The target is DNA-directed RNA polymerase subunit D.

Target sequence: MSKTWYPVIDYEKCISCLACVNFCPHGVYDVQDGKPVVVRPEECVDFCKGCLKGACPTGAISFVGDKVKTITDGGEAQ

Starting minibinder sequence: GSNLEKFKEYAEKNGEIVENFYFQIEAAREDRKRLERLKKNFPQTLKAYAKLAKKNGIDAEEFGRLAIEAFEEVAQ

The two are predicted to dock like this:
């Protein structure tokens, strides 16, 4: 079964401050070409939003598996 | 220490941008891997946060000075 919770970076909002890399203790992020990259999504702790709430200054990080945005994601599942 | 405490009080008065920076420094105090990453990336992190702070009406030079003083205290 695939991992159901991991971060995604919106590079239009990201300012490449590397705060998420500095903060995450699980090796989820690394730096490539001066930008943060998600390299080990499987290491993200379920339901953890520490890199968003405690580090990212622009709200550029969202999470796959976050159910808050259900109805506006487009497409209806029956 | 007193520099980290001063930065914390500054962050409480200046909002989420500064608070997020404070949390990175505070978290590094108790986690050697976070400290190593913060030391490696600090110039880029500071520069980006200072630019963002300036765009949001925060004195970037005051922010930078206080942030560096707090970081140096933790990085000893």
């Amino acid at each position: 079964m695939s991992k159901t919770w991991y971060p995604v970076i919106d590079y239009e909002k990201c300012i490449s401050c590397l705060a998420c890399v500095n903060f995450c203790p699980h090796g989820v992020y690394d730096v490539q070409d001066g930008k943060p990259v998600v390299v080990r999504p499987e290491e993200c702790v379920d339901f953890c939003k520490g890199c968003l709430k405690g580090a990212c200054p622009t709200g550029a990080i969202s999470f796959v598996g976050d159910k808050v945005k259900t109805i506006t994601d487009g497409g209806e599942a029956q | 220490g007193s520099n980290l405490e001063k930065f914390k009080e500054y962050a409480e008065k200046n909002g989420e941008i500064v608070e997020n920076f404070y949390f990175q420094i505070e978290a590094a105090r108790e986690d050697r891997k976070r400290l190593e990453r913060l030391k490696k990336n600090f110039p880029q992190t500071l520069k980006a946060y200072a630019k963002l702070a300036k765009k949001n009406g925060i004195d970037a030079e005051e922010f930078g000075r206080l942030a560096i003083e707090a970081f140096e205290e933790v990085a000893q």

All structures and effects on binding described here are computed predictions, not measurements.

## Step 1: N20S + R37N

With N20S + R37N, the binder is predicted to bind more tightly than the starting design. On helix 2, serine trades the asparagine's hydrogen bond to the backbone of target C56 for one to that of A55. On helix 3, N37 keeps the arginine's bond to the backbone of target C24 and adds one at V21, suggesting that a short amide suits this stretch of main chain. The variant becomes the parent, the design on which further substitutions are made and against which they are judged.

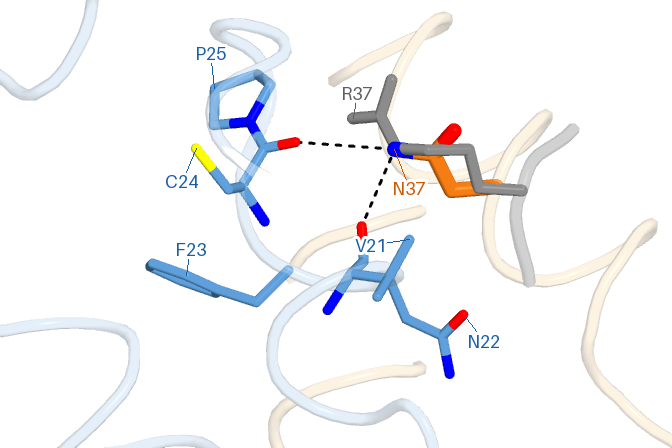
R37N beside target V21, N22 and C24, with the old side chain in gray, the new one in orange and target residues in blue. The close-ups each come from a single predicted structure, whose polar contacts are dashed; the discussion ignores those that don't recur across predictions.

## Step 2: A27I + Y49F

The modelled interface improves with A27I + Y49F. Isoleucine on helix 2 offers target F23 a larger nonpolar surface than alanine does. On helix 3, removing the tyrosine hydroxyl costs a hydrogen bond to the backbone of target A55, but the ring now meets A19 as well as C17 and P57. Better hydrophobic packing is a plausible explanation, and both substitutions enter the parent.

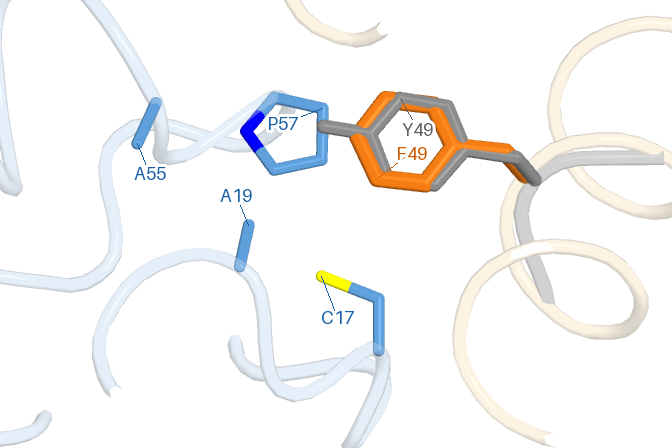
Y49F among target C17, A19, A55 and P57.

## Step 3: R34N + Q44W

R34N + Q44W causes a large decrease in predicted affinity. The asparagine bonds to the backbone of target N22 and F23 but lacks the arginine's packing against F23 and P25. Tryptophan stays against target L18 while giving up the glutamine's hydrogen bonds to the backbone of S16 and G34. Either loss on helix 3 could be responsible, and neither substitution is kept.

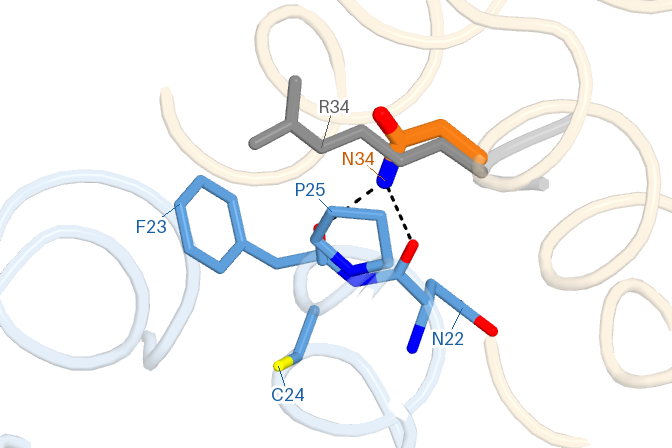
R34N next to target N22, F23 and P25.

## Step 4: R34A + L52M

With R34A + L52M, the modelled interaction gets much weaker. Alanine only grazes target N22, losing both the bond to the F23 backbone and the packing against F23 and P25. Methionine, farther along helix 3, preserves the leucine's contacts with target I15 and P57, so the missing arginine is the likelier cause. The parent is unchanged.

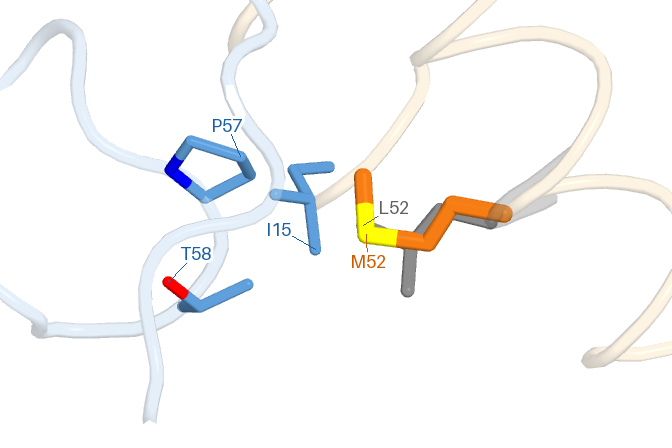
L52M with target I15, P57 and T58.

## Step 5: F23E + F49Y

The predicted effect of F23E + F49Y is negative. Binder F23, on helix 2, rests against the target's own F23 and G54, whereas the charged glutamate finds no lasting partner. Tyrosine recovers the bond to the backbone of target A55 but loses contact with A19. That bond apparently cannot make up for the lost nonpolar contact, and the pair is discarded.

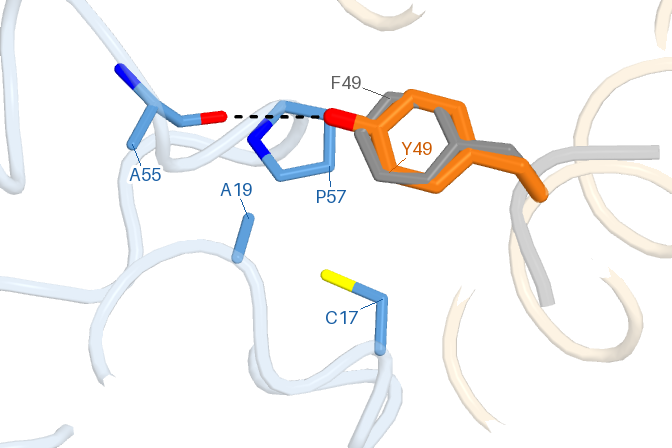
F49Y alongside target C17, A19, A55 and P57.

## Step 6: F23R + L52S

The F23R + L52S variant is predicted to bind more weakly. Arginine loses the ring's contact with target F23 and only brushes G54, while serine leaves target P57 and hardly reaches I15. Binder S20 gains a bond to the backbone of target A55, but polar side chains seem poorly matched to these nonpolar patches. The parent stands.

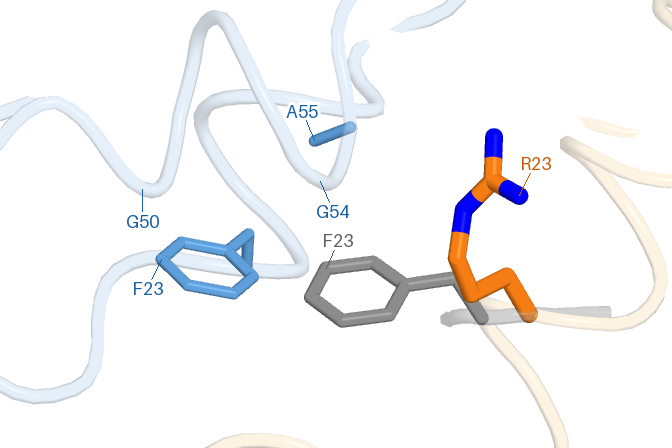
F23R near target F23, G54 and A55.

## Step 7: N37F + L38Q

The modelled interface deteriorates sharply with N37F + L38Q, so neither is retained. Phenylalanine has no polar group to replace the asparagine's bonds to the backbone of target V21 and C24, and it sits only loosely there. Binder K33 also loses its contact with target P25. Because Q38 lies against target N22 just as leucine does, position 37 probably accounts for more of the loss.

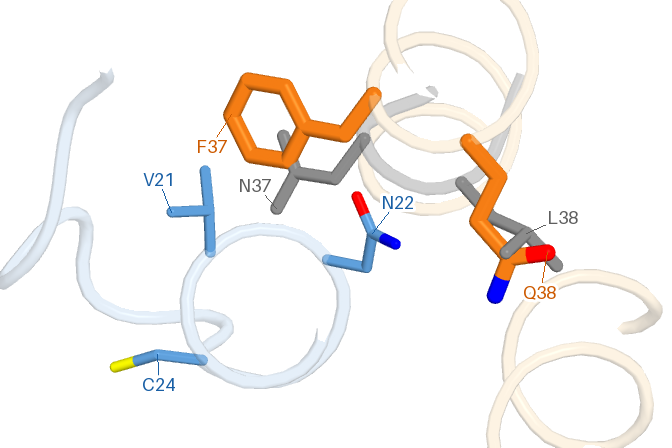
N37F + L38Q facing target V21, N22 and C24.

## Step 8: F23E + N37R

Predicted affinity decreases with F23E + N37R. Glutamate gives up the packing against target F23 and makes only marginal contact with G54. Arginine bonds to the backbone of target V21, N22 and C24, although binder K33 comes away from target P25. New contacts from binder A48 to target I15 and binder L52 to target T58 do not appear to compensate, and the parent is kept.

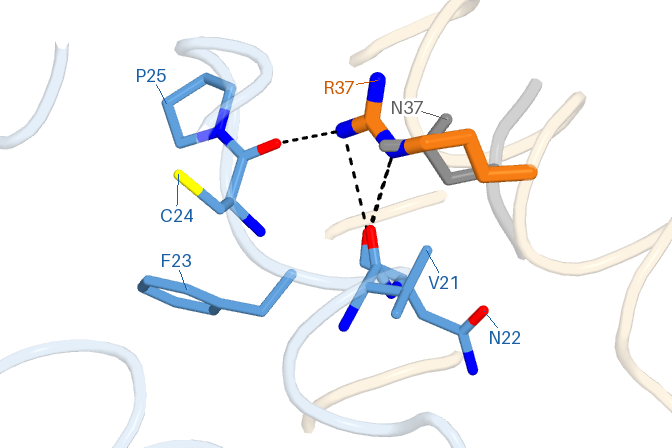
N37R along the target segment from V21 to P25.

## Step 9: Q44S + F49N

Q44S + F49N makes the modelled interaction weaker and is set aside. Serine can form hydrogen bonds, but it seems too short to reach the backbone of target S16 and G34 as glutamine does. Asparagine merely skims target C17 and P57, where the phenyl ring covers both of these and A19. Each position appears to need more reach than its replacement offers.

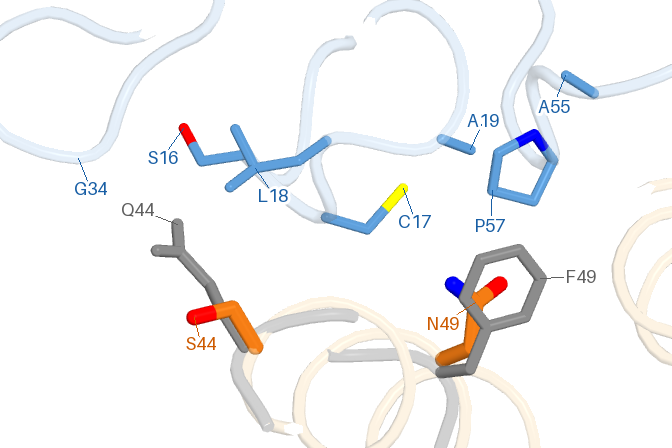
Q44S + F49N with target S16, C17, L18, A19, G34 and P57.

## Step 10: Q24K + T45E

Q24K + T45E has a strongly negative predicted effect. In the parent, Q24 on helix 2 and T45 on helix 3 both hydrogen-bond to target N22; the glutamine also touches target A19, and the threonine bonds to the backbone of target C17. The variant cannot be placed reliably on the target, so its contacts are unknown. Long, charged side chains may disrupt this polar network, and neither substitution is adopted.

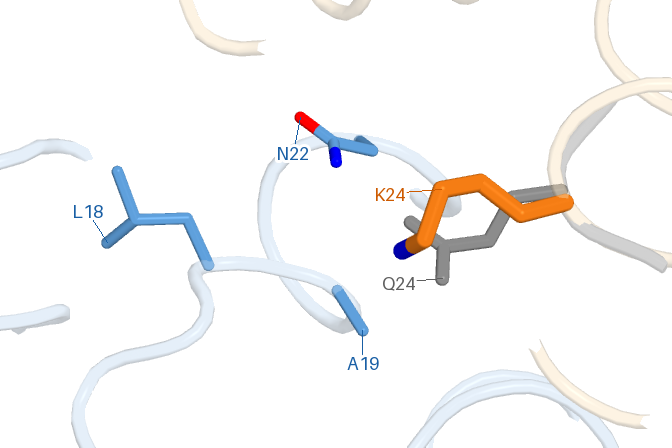
Q24K near target L18, A19 and N22, with the variant superimposed on the parent's pose.

## Step 11: F23L + R34T

The binder carrying F23L + R34T is predicted to bind more weakly. Leucine stays against target G54 but misses target F23, suggesting that it cannot fully stand in for the ring. Threonine lacks the arginine's bond to the backbone of target F23 and makes only glancing contact with N22, F23 and P25. The parent keeps its phenylalanine and arginine.

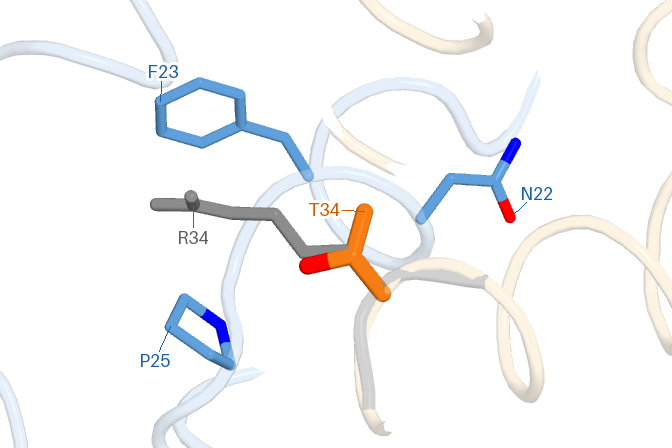
R34T opposite target N22, F23 and P25.

## Step 12: R34M + N37S

With R34M + N37S, predicted affinity decreases steeply, and the pair is dropped. Methionine preserves the packing against target F23 and P25 but not the backbone hydrogen bond. Serine bonds to target N22 and the V21 backbone, yet no longer to C24, and binder K33 loses target P25. Binder A48 and L52 gain contacts with target I15 and T58, respectively, but packing seems a poor replacement for the lost backbone bonds.

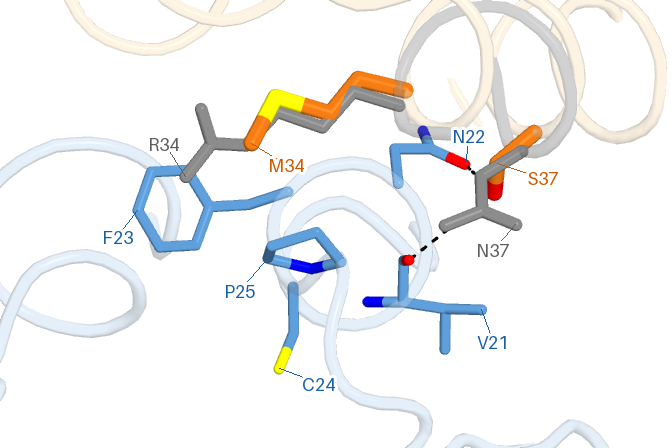
R34M + N37S beside the target segment from V21 to P25.

## Step 13: N37R + F49Y

Restoring two starting residues, N37R + F49Y, makes the modelled interface deteriorate. Arginine retains the bonds to the backbone of target V21 and C24, but its packing shifts from N22 to V21, and binder K33 leaves target P25. Tyrosine loses target A19, while both it and binder S20 bond to the backbone of target A55. Added hydrogen bonds thus do not guarantee a better prediction, and N37 and F49 stay in the parent.

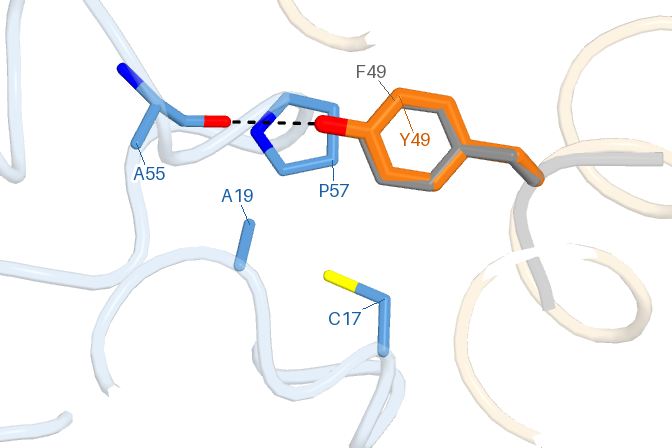
F49Y amid target C17, A19, A55 and P57.

## Step 14: F23A + L52A

The predicted effect of F23A + L52A is negative, leaving the parent as it is. The alanines lose contact with target F23 and P57 and scarcely reach G54 and I15. Since no charge or polar group is introduced, the result suggests that nonpolar bulk matters at one or both positions.

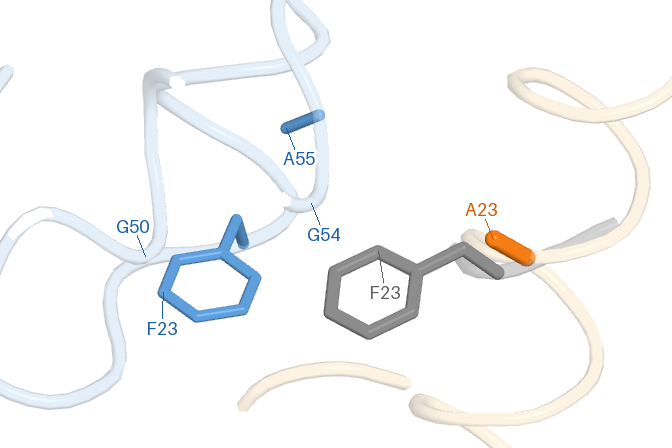
F23A close to target F23, G54 and A55.

## Step 15: K33R + A50Q

The modelled interaction gets stronger with K33R + A50Q, both on helix 3. Lysine simply leans against target P25, whereas arginine keeps that contact and adds a hydrogen bond to the proline's backbone. Binder position 50 has no persistent contact with the target before or after. The new bond is therefore the likelier explanation, although neither substitution is tested alone. Both pass into the parent.

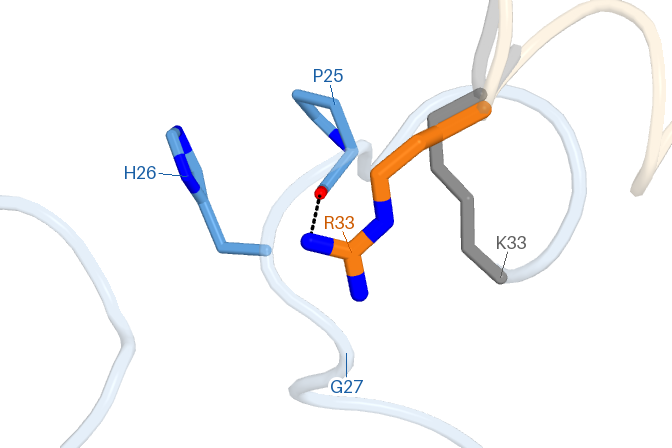
K33R next to target P25, H26 and G27.

## Step 16: I27A + N37R

I27A + N37R lowers predicted affinity relative to the new parent. Alanine still touches target F23, but binder F23 no longer does, and binder S20 loses the bond it makes in this parent to the backbone of target G54. Arginine lies against target N22 and P25 and bonds to the backbone of C24, but not V21. The isoleucine may help to position its neighbours on helix 2. Neither reversion is kept.

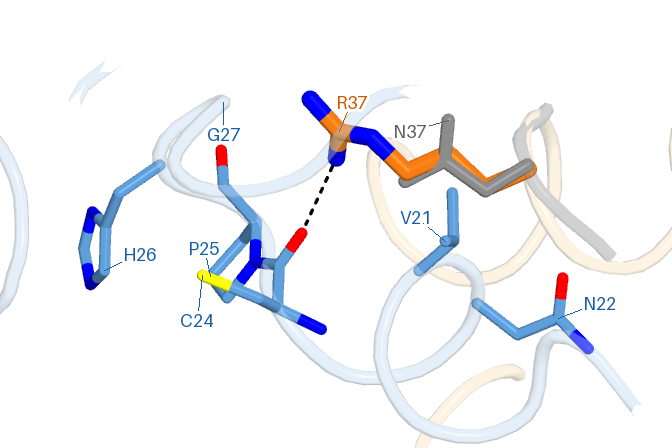
N37R with target V21, N22, C24 and P25.

## Step 17: F49R + L52I

The F49R + L52I variant is predicted to bind far more weakly and is rejected. Like tyrosine, arginine contacts target C17 and P57, bonds to the A55 backbone and misses A19, but it also brings a charge into a largely nonpolar site, which is probably costly. Isoleucine holds target I15 but loses P57. On helix 2, binder S20 loses its bond to target G54, and binder F23 parts from target F23.

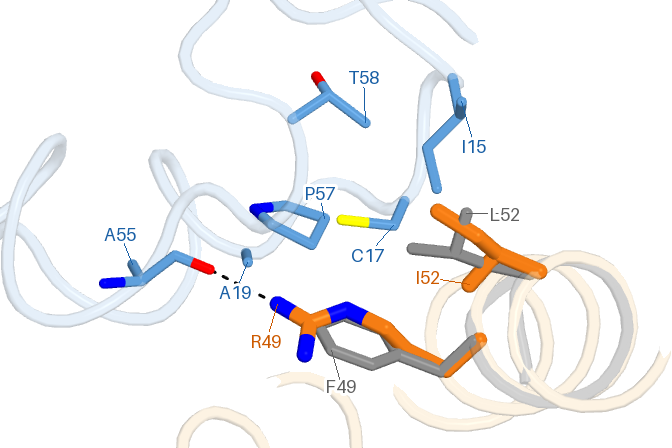
F49R + L52I facing target I15, C17, A19, A55 and P57.

## Step 18: F23L + R34V

The modelled interface deteriorates greatly with F23L + R34V, and the parent is retained. Leucine again reaches only target G54. Valine touches target F23 but supplies neither the backbone bond nor the contact with P25. Although binder L52 gains target T58, the backbone bonds from binder S20 to target G54 and binder N37 to target C24 disappear. These wider losses may contribute to the size of the effect.

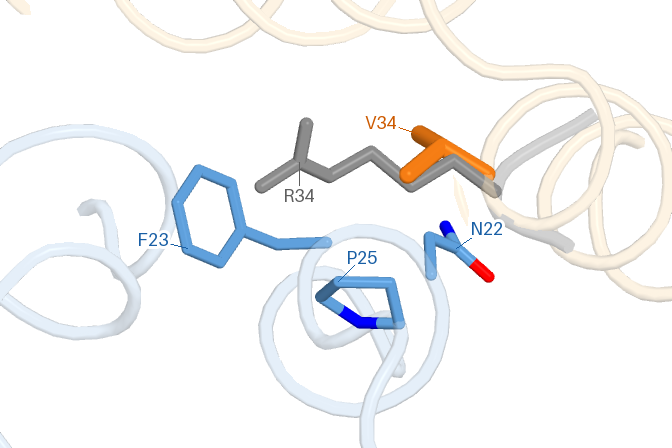
R34V near target N22, F23 and P25.

## Step 19: I27A + N41F

With I27A + N41F, the modelled interaction gets weaker. On helix 3, phenylalanine keeps the contact with target L18 and extends to V21 and V31, but forfeits the asparagine's hydrogen bond to N22. Alanine still meets target F23, yet as in step 16, binder F23 loses that residue and binder S20 loses its bond to target G54. Either substitution could explain the outcome, and neither is carried forward.

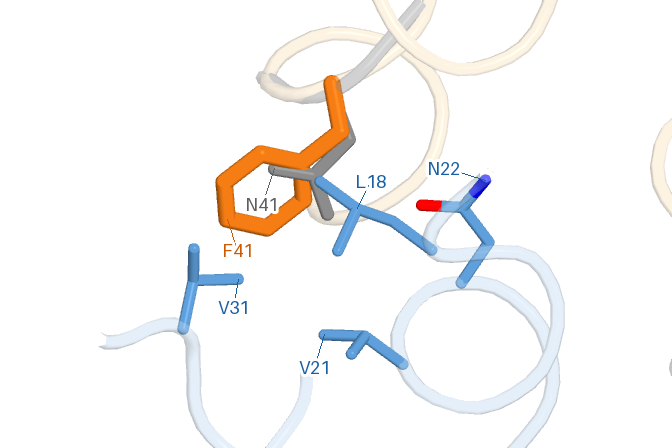
N41F among target L18, V21, N22 and V31.

## What the target wants from a binder

The best design overall comes from step 15. It carries N20S + A27I + K33R + R37N + Y49F + A50Q and is predicted to bind far more tightly than the starting design, with a confidently modelled interface.

Final sequence: GSNLEKFKEYAEKNGEIVESFYFQIEIAREDRRRLENLKKNFPQTLKAFQKLAKKNGIDAEEFGRLAIEAFEEVAQ

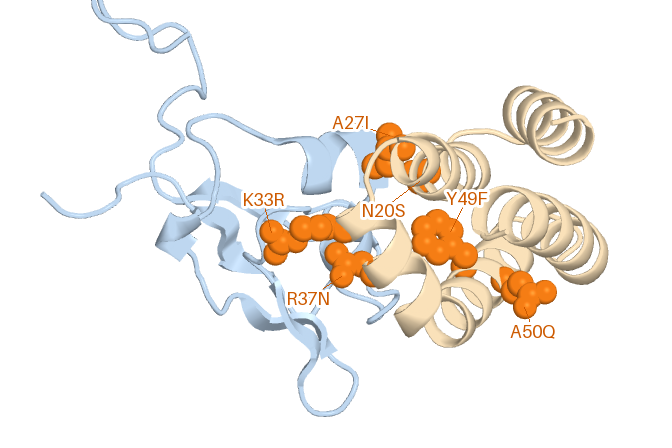
The final complex, with the target in pale blue, the binder in pale orange and side chains that differ from the start as orange spheres.

Because the substitutions come in pairs, preferences at single positions are inferences. The predictions favor polar side chains on binder helix 3 that reach the target's exposed backbone: R33 for target P25, R34 for F23, N37 for V21 and C24, and Q44 for S16 and G34. Binder R34 combines hydrogen bonding with packing, and every variant lacking it fares worse. Around target N22, the favored design keeps the neutral hydrogen-bonding binder residues Q24, N41 and T45, with L38 alongside.

On the nonpolar patches, the predictions favor sizeable hydrophobic side chains: binder F23 and I27 against target F23, binder F49 against target C17, A19 and P57, and binder L52 against target I15 and P57. Next to these, the small binder S20 bonds to the backbone of target G54.

The predictions disfavor variants with small or polar residues at binder positions 23, 49 and 52, with charges at 24 and 45 together, or with aromatic rings replacing the amides at 37, 41 and 44. They also favor phenylalanine at 49 over side chains that gain a backbone hydrogen bond at the expense of nonpolar contact.